Substitutions in a nanobody against a glycoside hydrolase

The target is a glycoside hydrolase family protein from Burkholderiaceae, possibly a single domain: MNITLLEAELRRDEGTKYSPYIDSTGNQTIGVGRNMKANPIPKDWTFPLTDAQVNQLLAEDIQTACASLDRFLPWATAR

Starting nanobody, numbered sequentially along its chain: QVQLVESGGGLVQAGGSLRLACIASGRTSTILASAWFRQAPGKEREFVAAISWNNDRTYYGESVKGRFTISRDNAKNTVYLQMNRLKPEDTAVYFCAAVVARRNLSPDLEKFHFWGQGTQVTVSS

The two are predicted to dock like this:
């Protein structure tokens, strides 16, 4: 998996936001598509975020997705 | 949007081998996993094999374990299914499927988002 290309596609899809906004589904969102209710950011962060903070959130979210996949694939073998 | 196209199906005698290919195009950098499924007439679709694009871990259905090998060629965005010691019971349409990174990287990754049209494999006795 090419992480750099994946991040580029996600930024293309989601955009990059440095302050909270409400997305089209009504969810408070920041960074590259981070749902702030489902995945809160550190409470001591101030806005606007830095590029480093946005990059950290994106890397964490990719790792979370990969972990979810590692749970799903064994389950799928019984289907 | 990802498109998947299978190839390599055909007619083969029992005991023979075939190699299926699944070529991905479009936004292929969003693919997290690929799988092969098969469906014989009058039967439910059956899981055959899967590979994670994250760590190259492989998973096999019990009926094909030890006979089939799933692999990928990263440079070609292609996933292969090497099928050895084929049996008449392996006769089916074989489908390639993919799990992709979705908007908001939703943790709901419990389904395959894109599917190919299928390729027929027929194993004669």
């Amino acid at each position: 998996m090419n992480i750099t290309l994946l991040e580029a596609e996600l930024r293309r899809d989601e955009g990059t936001k440095y302050s909270p906004y409400i997305d089209s589904t009504g969810n408070q969102t920041i960074g590259v598509g981070r749902n702030m209710k489902a995945n809160p950011i550190p409470k001591d962060w101030t806005f606007p975020l830095t590029d480093a903070q946005v990059n950290q959130l994106l890397a964490e979210d990719i790792q979370t997705a990969c972990a979810s996949l590692d749970r799903f694939l064994p389950w799928a073998t019984a289907r | 949007q990802v498109q998947l196209v299978e190839s390599g199906g055909g007619l083969v005698q029992a005991g023979g081998s075939l190699r299926l290919a699944c070529i991905a195009s479009g936004r292929t950098s969003t693919i997290l996993a690929s799988a092969w499924f098969r469906q014989a007439p009058g039967k439910e679709r059956e899981f055959v094999a899967a590979i994670s694009w994250n760590n190259d871990r492989t998973y096999y259905g019990e009926s094909v374990k030890g006979r089939f090998t799933i692999s990928r060629d990263n440079a070609k965005n292609t996933v292969y299914l090497q099928m050895n010691r084929l049996k008449p019971e392996d006769t089916a349409v074989y489908f390639c499927a993919a799990v992709v990174a979705r908007r908001n990287l939703s943790p709901d990754l419990e389904k395959f988002h894109f599917w190919g049209q299928g390729t027929q494999v027929t194993v004669s006795s």

All structures here are modelled, so every effect on binding is a prediction rather than a measurement.

Q: What does T30D/R103N/L105S/E110D do to the starting nanobody?

A: The variant is a poorer predicted binder and cannot be placed reliably. Originally, binder L105 lies against target L10, D61 and I62, and R103 against target E14. Shorter polar side chains may give up that packing. The starting design remains the template, the best so far.

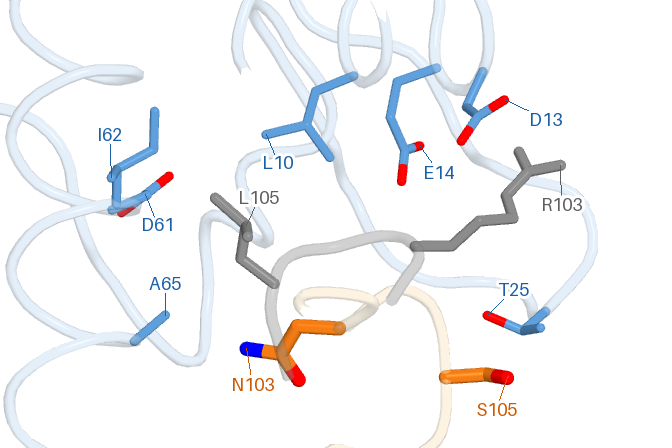
L105S and R103N near target L10, E14, D61 and I62, laid onto the earlier pose, with old side chains gray, new ones orange and target residues blue. Dashes in these pictures mark polar contacts in a single prediction; a bond that most other predictions lack is treated as absent in the text.

Q: How does L32M/W53V/N54Y/Y59M fare?

A: Computed binding goes down, with no dependable pose. In the template, CDR2 residue N54 touches target M1 and C66, while Y59 covers target L73, P74 and T77. Flexible methionine may replace that ring poorly, though any of the substitutions could be responsible.

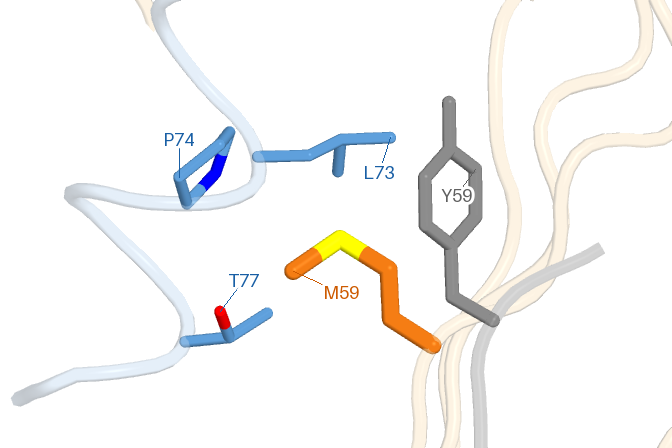
Y59M beside target L73, P74 and T77.

Q: What happens with A101M in CDR3?

A: The modelled interface improves, and this variant becomes the template. Alanine only grazes target L6 and L10, whereas methionine settles against both and reaches D61, I62 and A65. It appears to fill a largely hydrophobic space between helices, taking over the L10 and D61 contacts from binder L105.

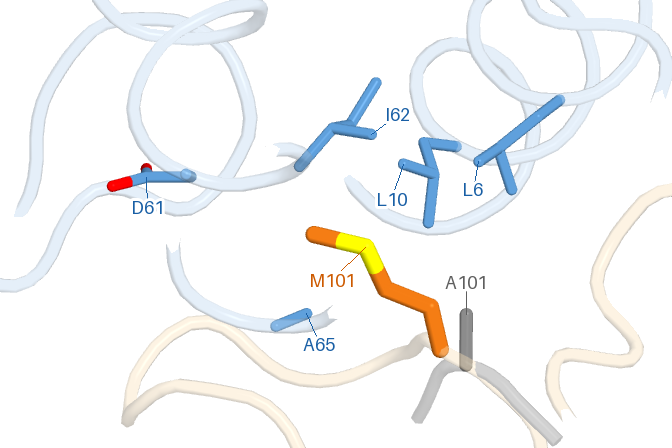
A101M among target L6, L10, D61, I62 and A65.

Q: What follows from M101F/N104K/L105H/E110I, all in CDR3?

A: This variant is predicted to bind more tightly and is the new template. F101 keeps methionine's partners, and I110 rests on target S68, L69 and F72, where glutamate made little contact. Binder S29 and R103 gain hydrogen bonds to target E9 and the G33 backbone, respectively. Better nonpolar packing is a plausible cause, but no substitution is isolated.

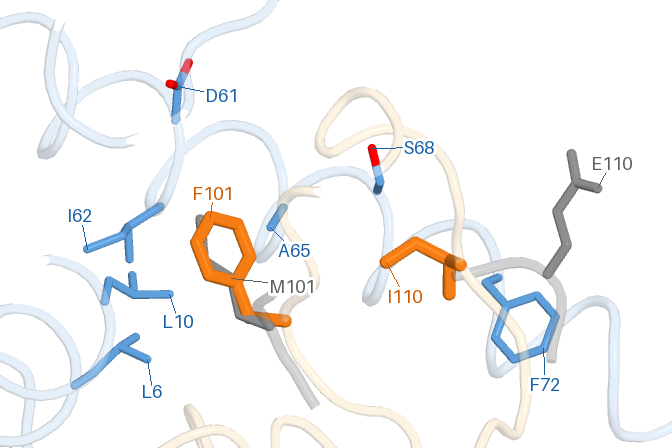
M101F near target L6, L10 and I62, and E110I near target S68 and F72.

Q: What is the effect of R27Q/S29N/A33K/Y59W?

A: The modelled interface deteriorates sharply, and the pose shifts. Q27 gives up a salt bridge to target D13, W59 holds only P74 of tyrosine's partners, and K33 loses target L73. Framework F47 also leaves target A76, T77 and R79. The bulkier residues at 33 and 59 may push the binder aside.

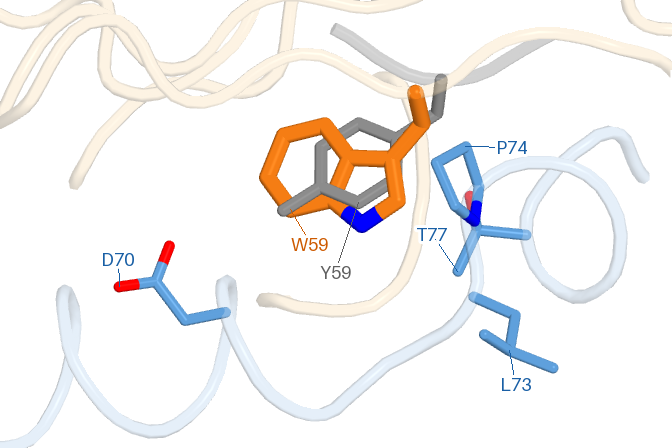
Y59W beside target D70, L73, P74 and T77.

Q: What about reversing one earlier substitution with H105L?

A: It is expected to reduce affinity. Neither histidine nor leucine touches the target consistently here, so the contacts do not explain the result.

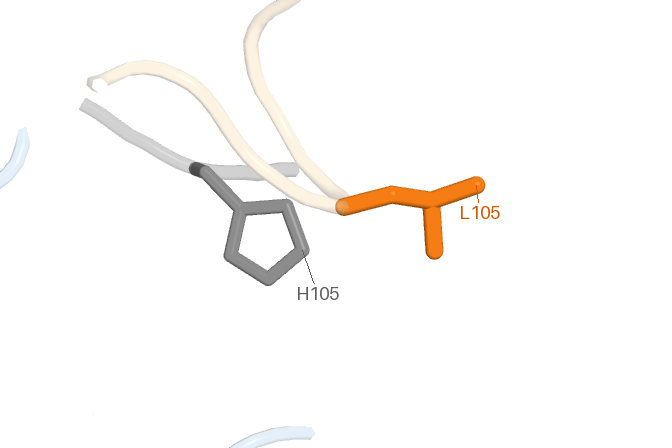
H105L, with the old binder laid onto the new pose and no target residue close enough to draw.

Q: How does N54G/Y59H/S106K/F112R compare with the template?

A: Computed binding falls steeply, and the pose is uncertain. The variant removes the binder's N54 side chain from target M1 and C66, shrinks the ring over target L73 and P74, and replaces F112, a partner of target F72, with a charged residue. These losses may add up.

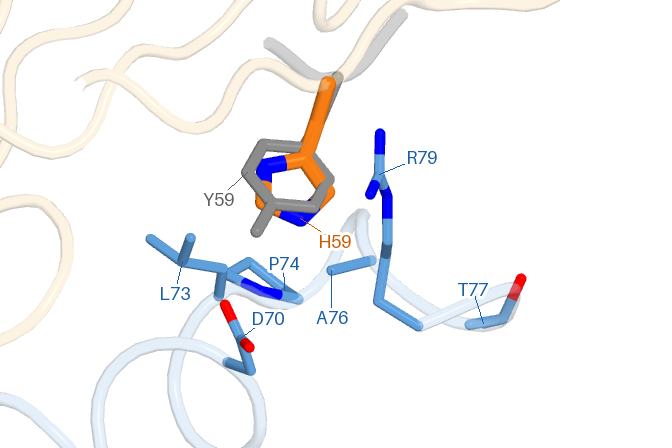
Y59H near target L73, P74 and T77.

Q: What does S29E/W53D/F101H/K111R do?

A: It yields a much poorer predicted binder. The more polar H101 retains only target L10 from phenylalanine's contacts, and E29 puts a negative charge beside target E9, where serine made a hydrogen bond. Both probably hurt. D53 preserves the bond to target M1, which runs between backbones.

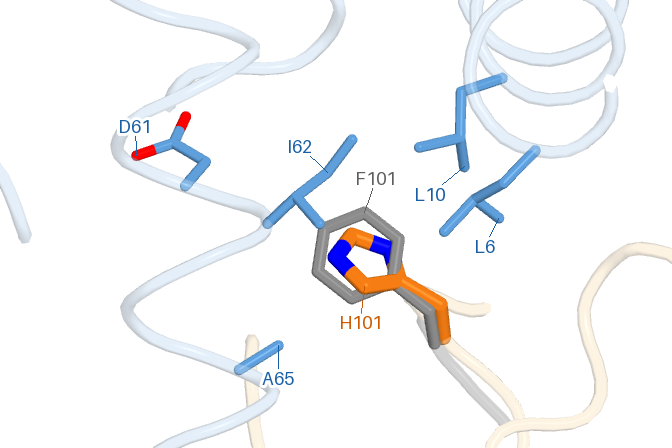
F101H among target L6, L10, D61, I62 and A65.

Q: And N55V/Y59H/F101L/D108K?

A: This variant is predicted to bind far more weakly, without a trustworthy pose. Binder N55 and D108 were marginal contacts, so suspicion falls on Y59 and F101, which both pack against the target. Leucine is hydrophobic, but its shape may suit the site less well than methionine or phenylalanine.

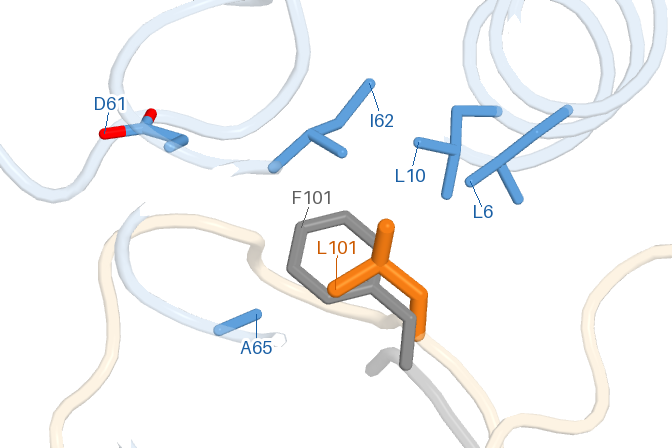
F101L among target L6, L10, D61, I62 and A65.

Q: What comes of T30S/W53L/V99I/F101A?

A: Computed binding drops heavily, and no reliable pose emerges. Alanine at 101 presumably empties the space beside target L6, L10 and I62 again, consistent with the earlier gain from A101M. The other substitutions also alter contacting residues and may contribute.

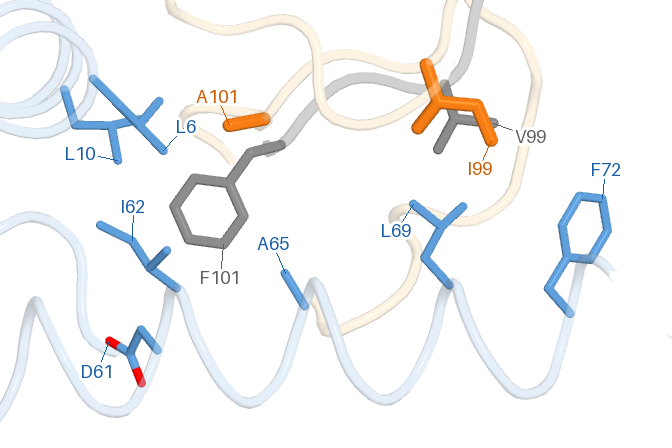
F101A near target L6, L10 and I62, and V99I near target L69 and F72.

Q: How does the model respond to S29M/F101H/K104N/P107V?

A: The interface deteriorates greatly in the model, and the binder moves. H101 again touches only target L10, while M29 loses serine's packing against target L5 and its hydrogen bond to E9. The repeated pattern suggests that histidine fits position 101 poorly.

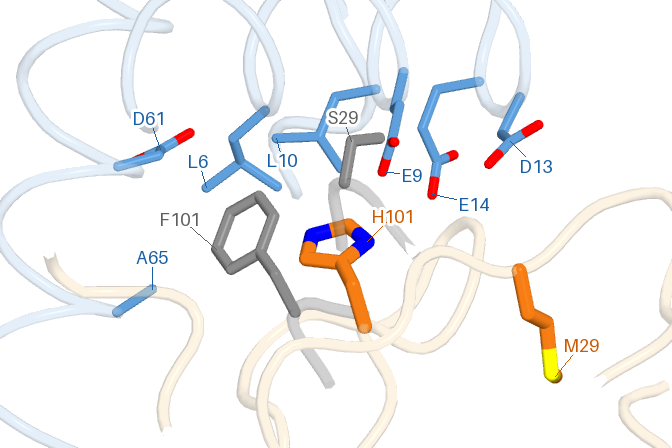
F101H and S29M near target L6, E9, L10 and D13.

Q: What results from T30S/S106V/P107L/D108N?

A: The variant is a poorer predicted binder. Without threonine's methyl group, S30 only brushes target L6, and binder I110 loses target L69. Positions 106 to 108 had little contact, so replacing the rigid proline may act through the shape of CDR3.

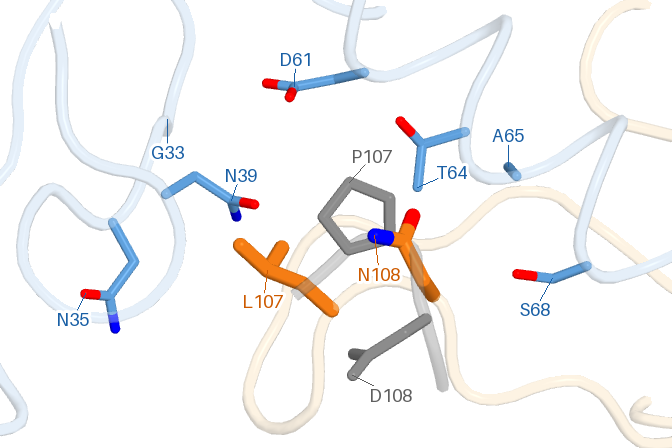
P107L and D108N near target N39, T64, A65 and S68.

Q: What does V99I do alone?

A: Computed binding goes down. Isoleucine keeps target L69 and adds F72, but framework F47 loses target A76 and its backbone hydrogen bond to R79. A local gain may be paid for elsewhere.

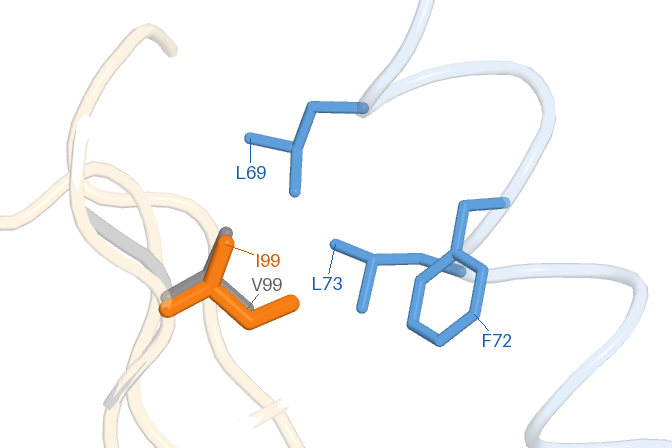
V99I beside target L69, F72 and L73.

Q: What about A50T in CDR2?

A: It is predicted to weaken binding. Threonine presses against target L73, which alanine scarcely reached, and binder N55 gains a hydrogen bond to target D70. However, binder F47 loses target A76 and R79, and I110 loses target L69, so the added bulk may disturb the fit.

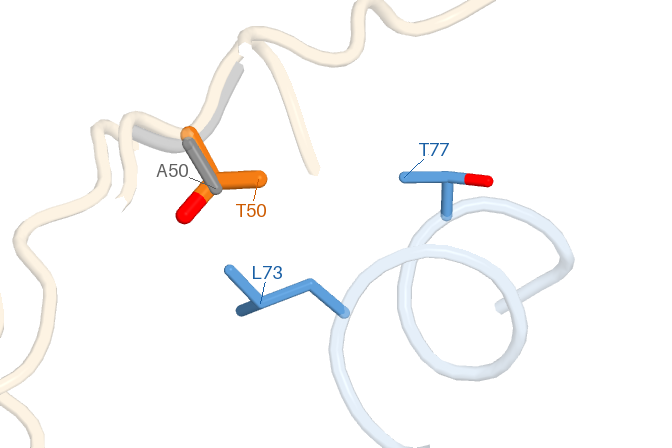
A50T beside target L73 and T77.

Q: How does L32I in CDR1 fare?

A: Predicted binding is about unchanged, and the template stays. Isoleucine keeps target L69 and adds M1, perhaps offsetting the lost hydrogen bonds from binder S29 and R103.

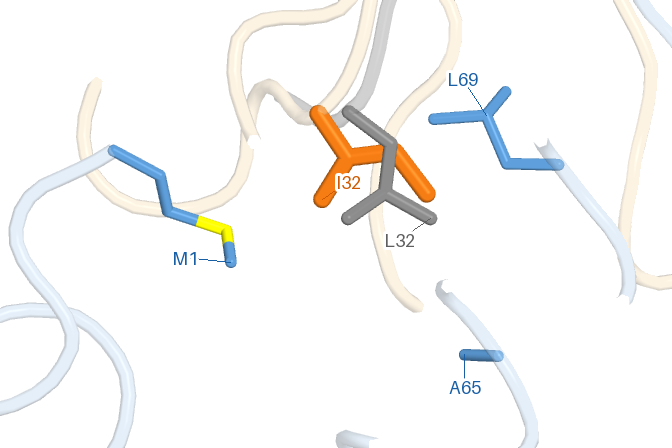
L32I near target M1, A65 and L69.

Q: And A33V, next door?

A: It is expected to reduce affinity substantially. Valine meets target L69 and L73 just as alanine did, while binder V99 loses target L69 and F47 loses target A76 and R79. Together with the K33 variant, this suggests little spare room at position 33.

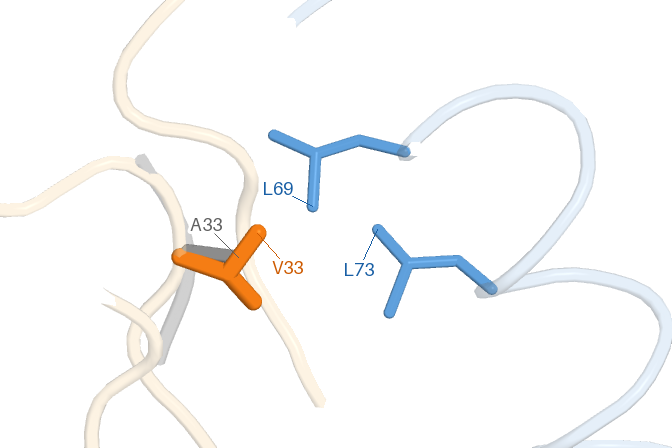
A33V against target L69 and L73.

Q: What is the effect of S52K/V99I/H105L/I110E?

A: The modelled interface improves, and the variant becomes the template. Where CDR2 serine hardly reached the target, K52 lays its hydrocarbon stem along target L69 and L73, forms a salt bridge with D70 and hydrogen-bonds to the C66 backbone. I99 adds target F72, while E110 keeps F72 but loses S68 and L69. Since V99I and H105L were each unfavorable alone, K52 is the likeliest contributor, though it is never tested separately.

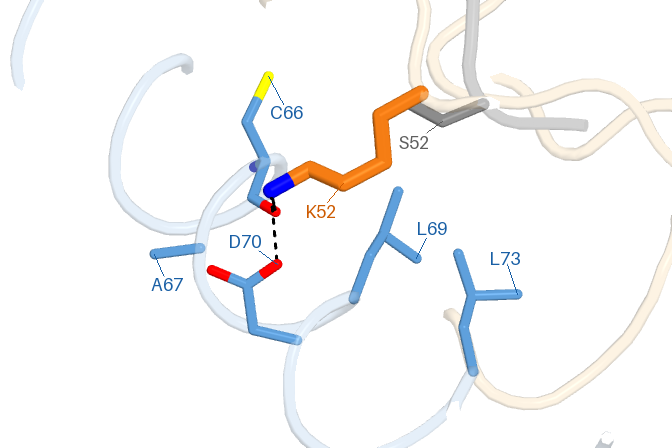
S52K near target C66, L69, D70 and L73.

Q: What happens with S29K/R57L/L109P/F112L?

A: The result is a far poorer predicted binder. K29 loses target L6 and the hydrogen bond to E9, despite its complementary charge. L57 cannot keep arginine's salt bridge to target D70, P109 leaves target A65, and L112 no longer holds target F72. The damage is probably shared.

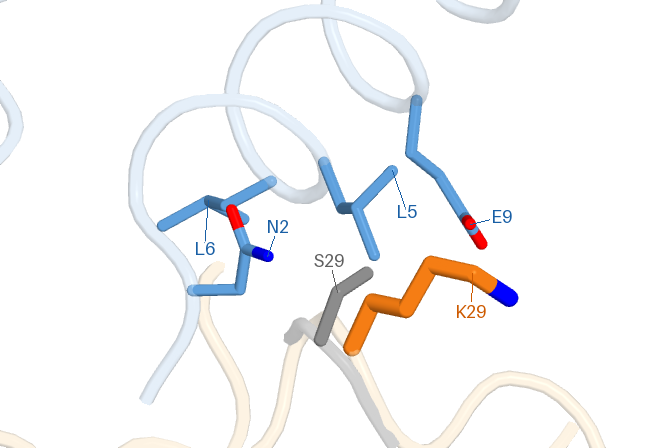
S29K near target N2, L5, L6 and E9.

The best design overall is the S52K/V99I/H105L/I110E variant, a far better predicted binder than the start, with a confidently modelled interface. Its net substitutions are S52K/V99I/A101F/N104K, since positions 105 and 110 return to their original residues.

Final sequence: QVQLVESGGGLVQAGGSLRLACIASGRTSTILASAWFRQAPGKEREFVAAIKWNNDRTYYGESVKGRFTISRDNAKNTVYLQMNRLKPEDTAVYFCAAIVFRRKLSPDLEKFHFWGQGTQVTVSS

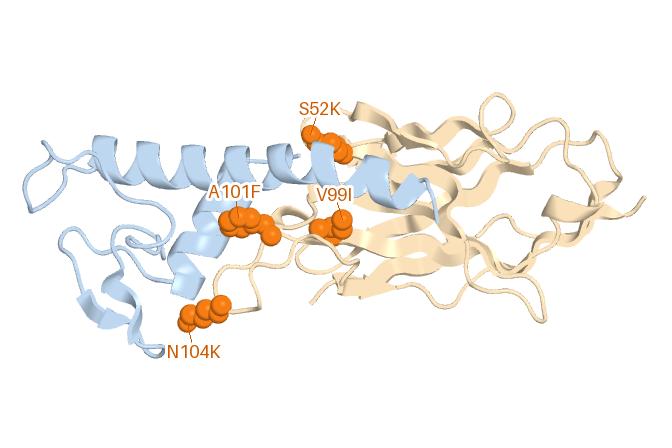
The whole final complex, with the target pale blue, the binder pale orange and side chains that differ from the start as orange spheres.

The predictions favor a large nonpolar side chain, phenylalanine or methionine, at binder position 101, facing target L10, D61 and A65. They also favor covering the target's hydrophobic L69, F72, L73 and P74 with binder Y59, F112 and an aliphatic residue at 99, while F47 stays seated on target A76 and T77. Around these patches, the target's acidic residues pair with basic and hydrogen-bonding groups: binder K52 and R57 at D70, R103 at D61, R27 at E9 and D13, and the small S29 at E9.

The predictions disfavor extra bulk at binder positions 33 and 50, alanine or histidine at 101, a negative charge beside target E9, and replacing Y59, although several of these lessons rest on combined substitutions. In these models, an added contact is most promising when the rest of the interface stays in place.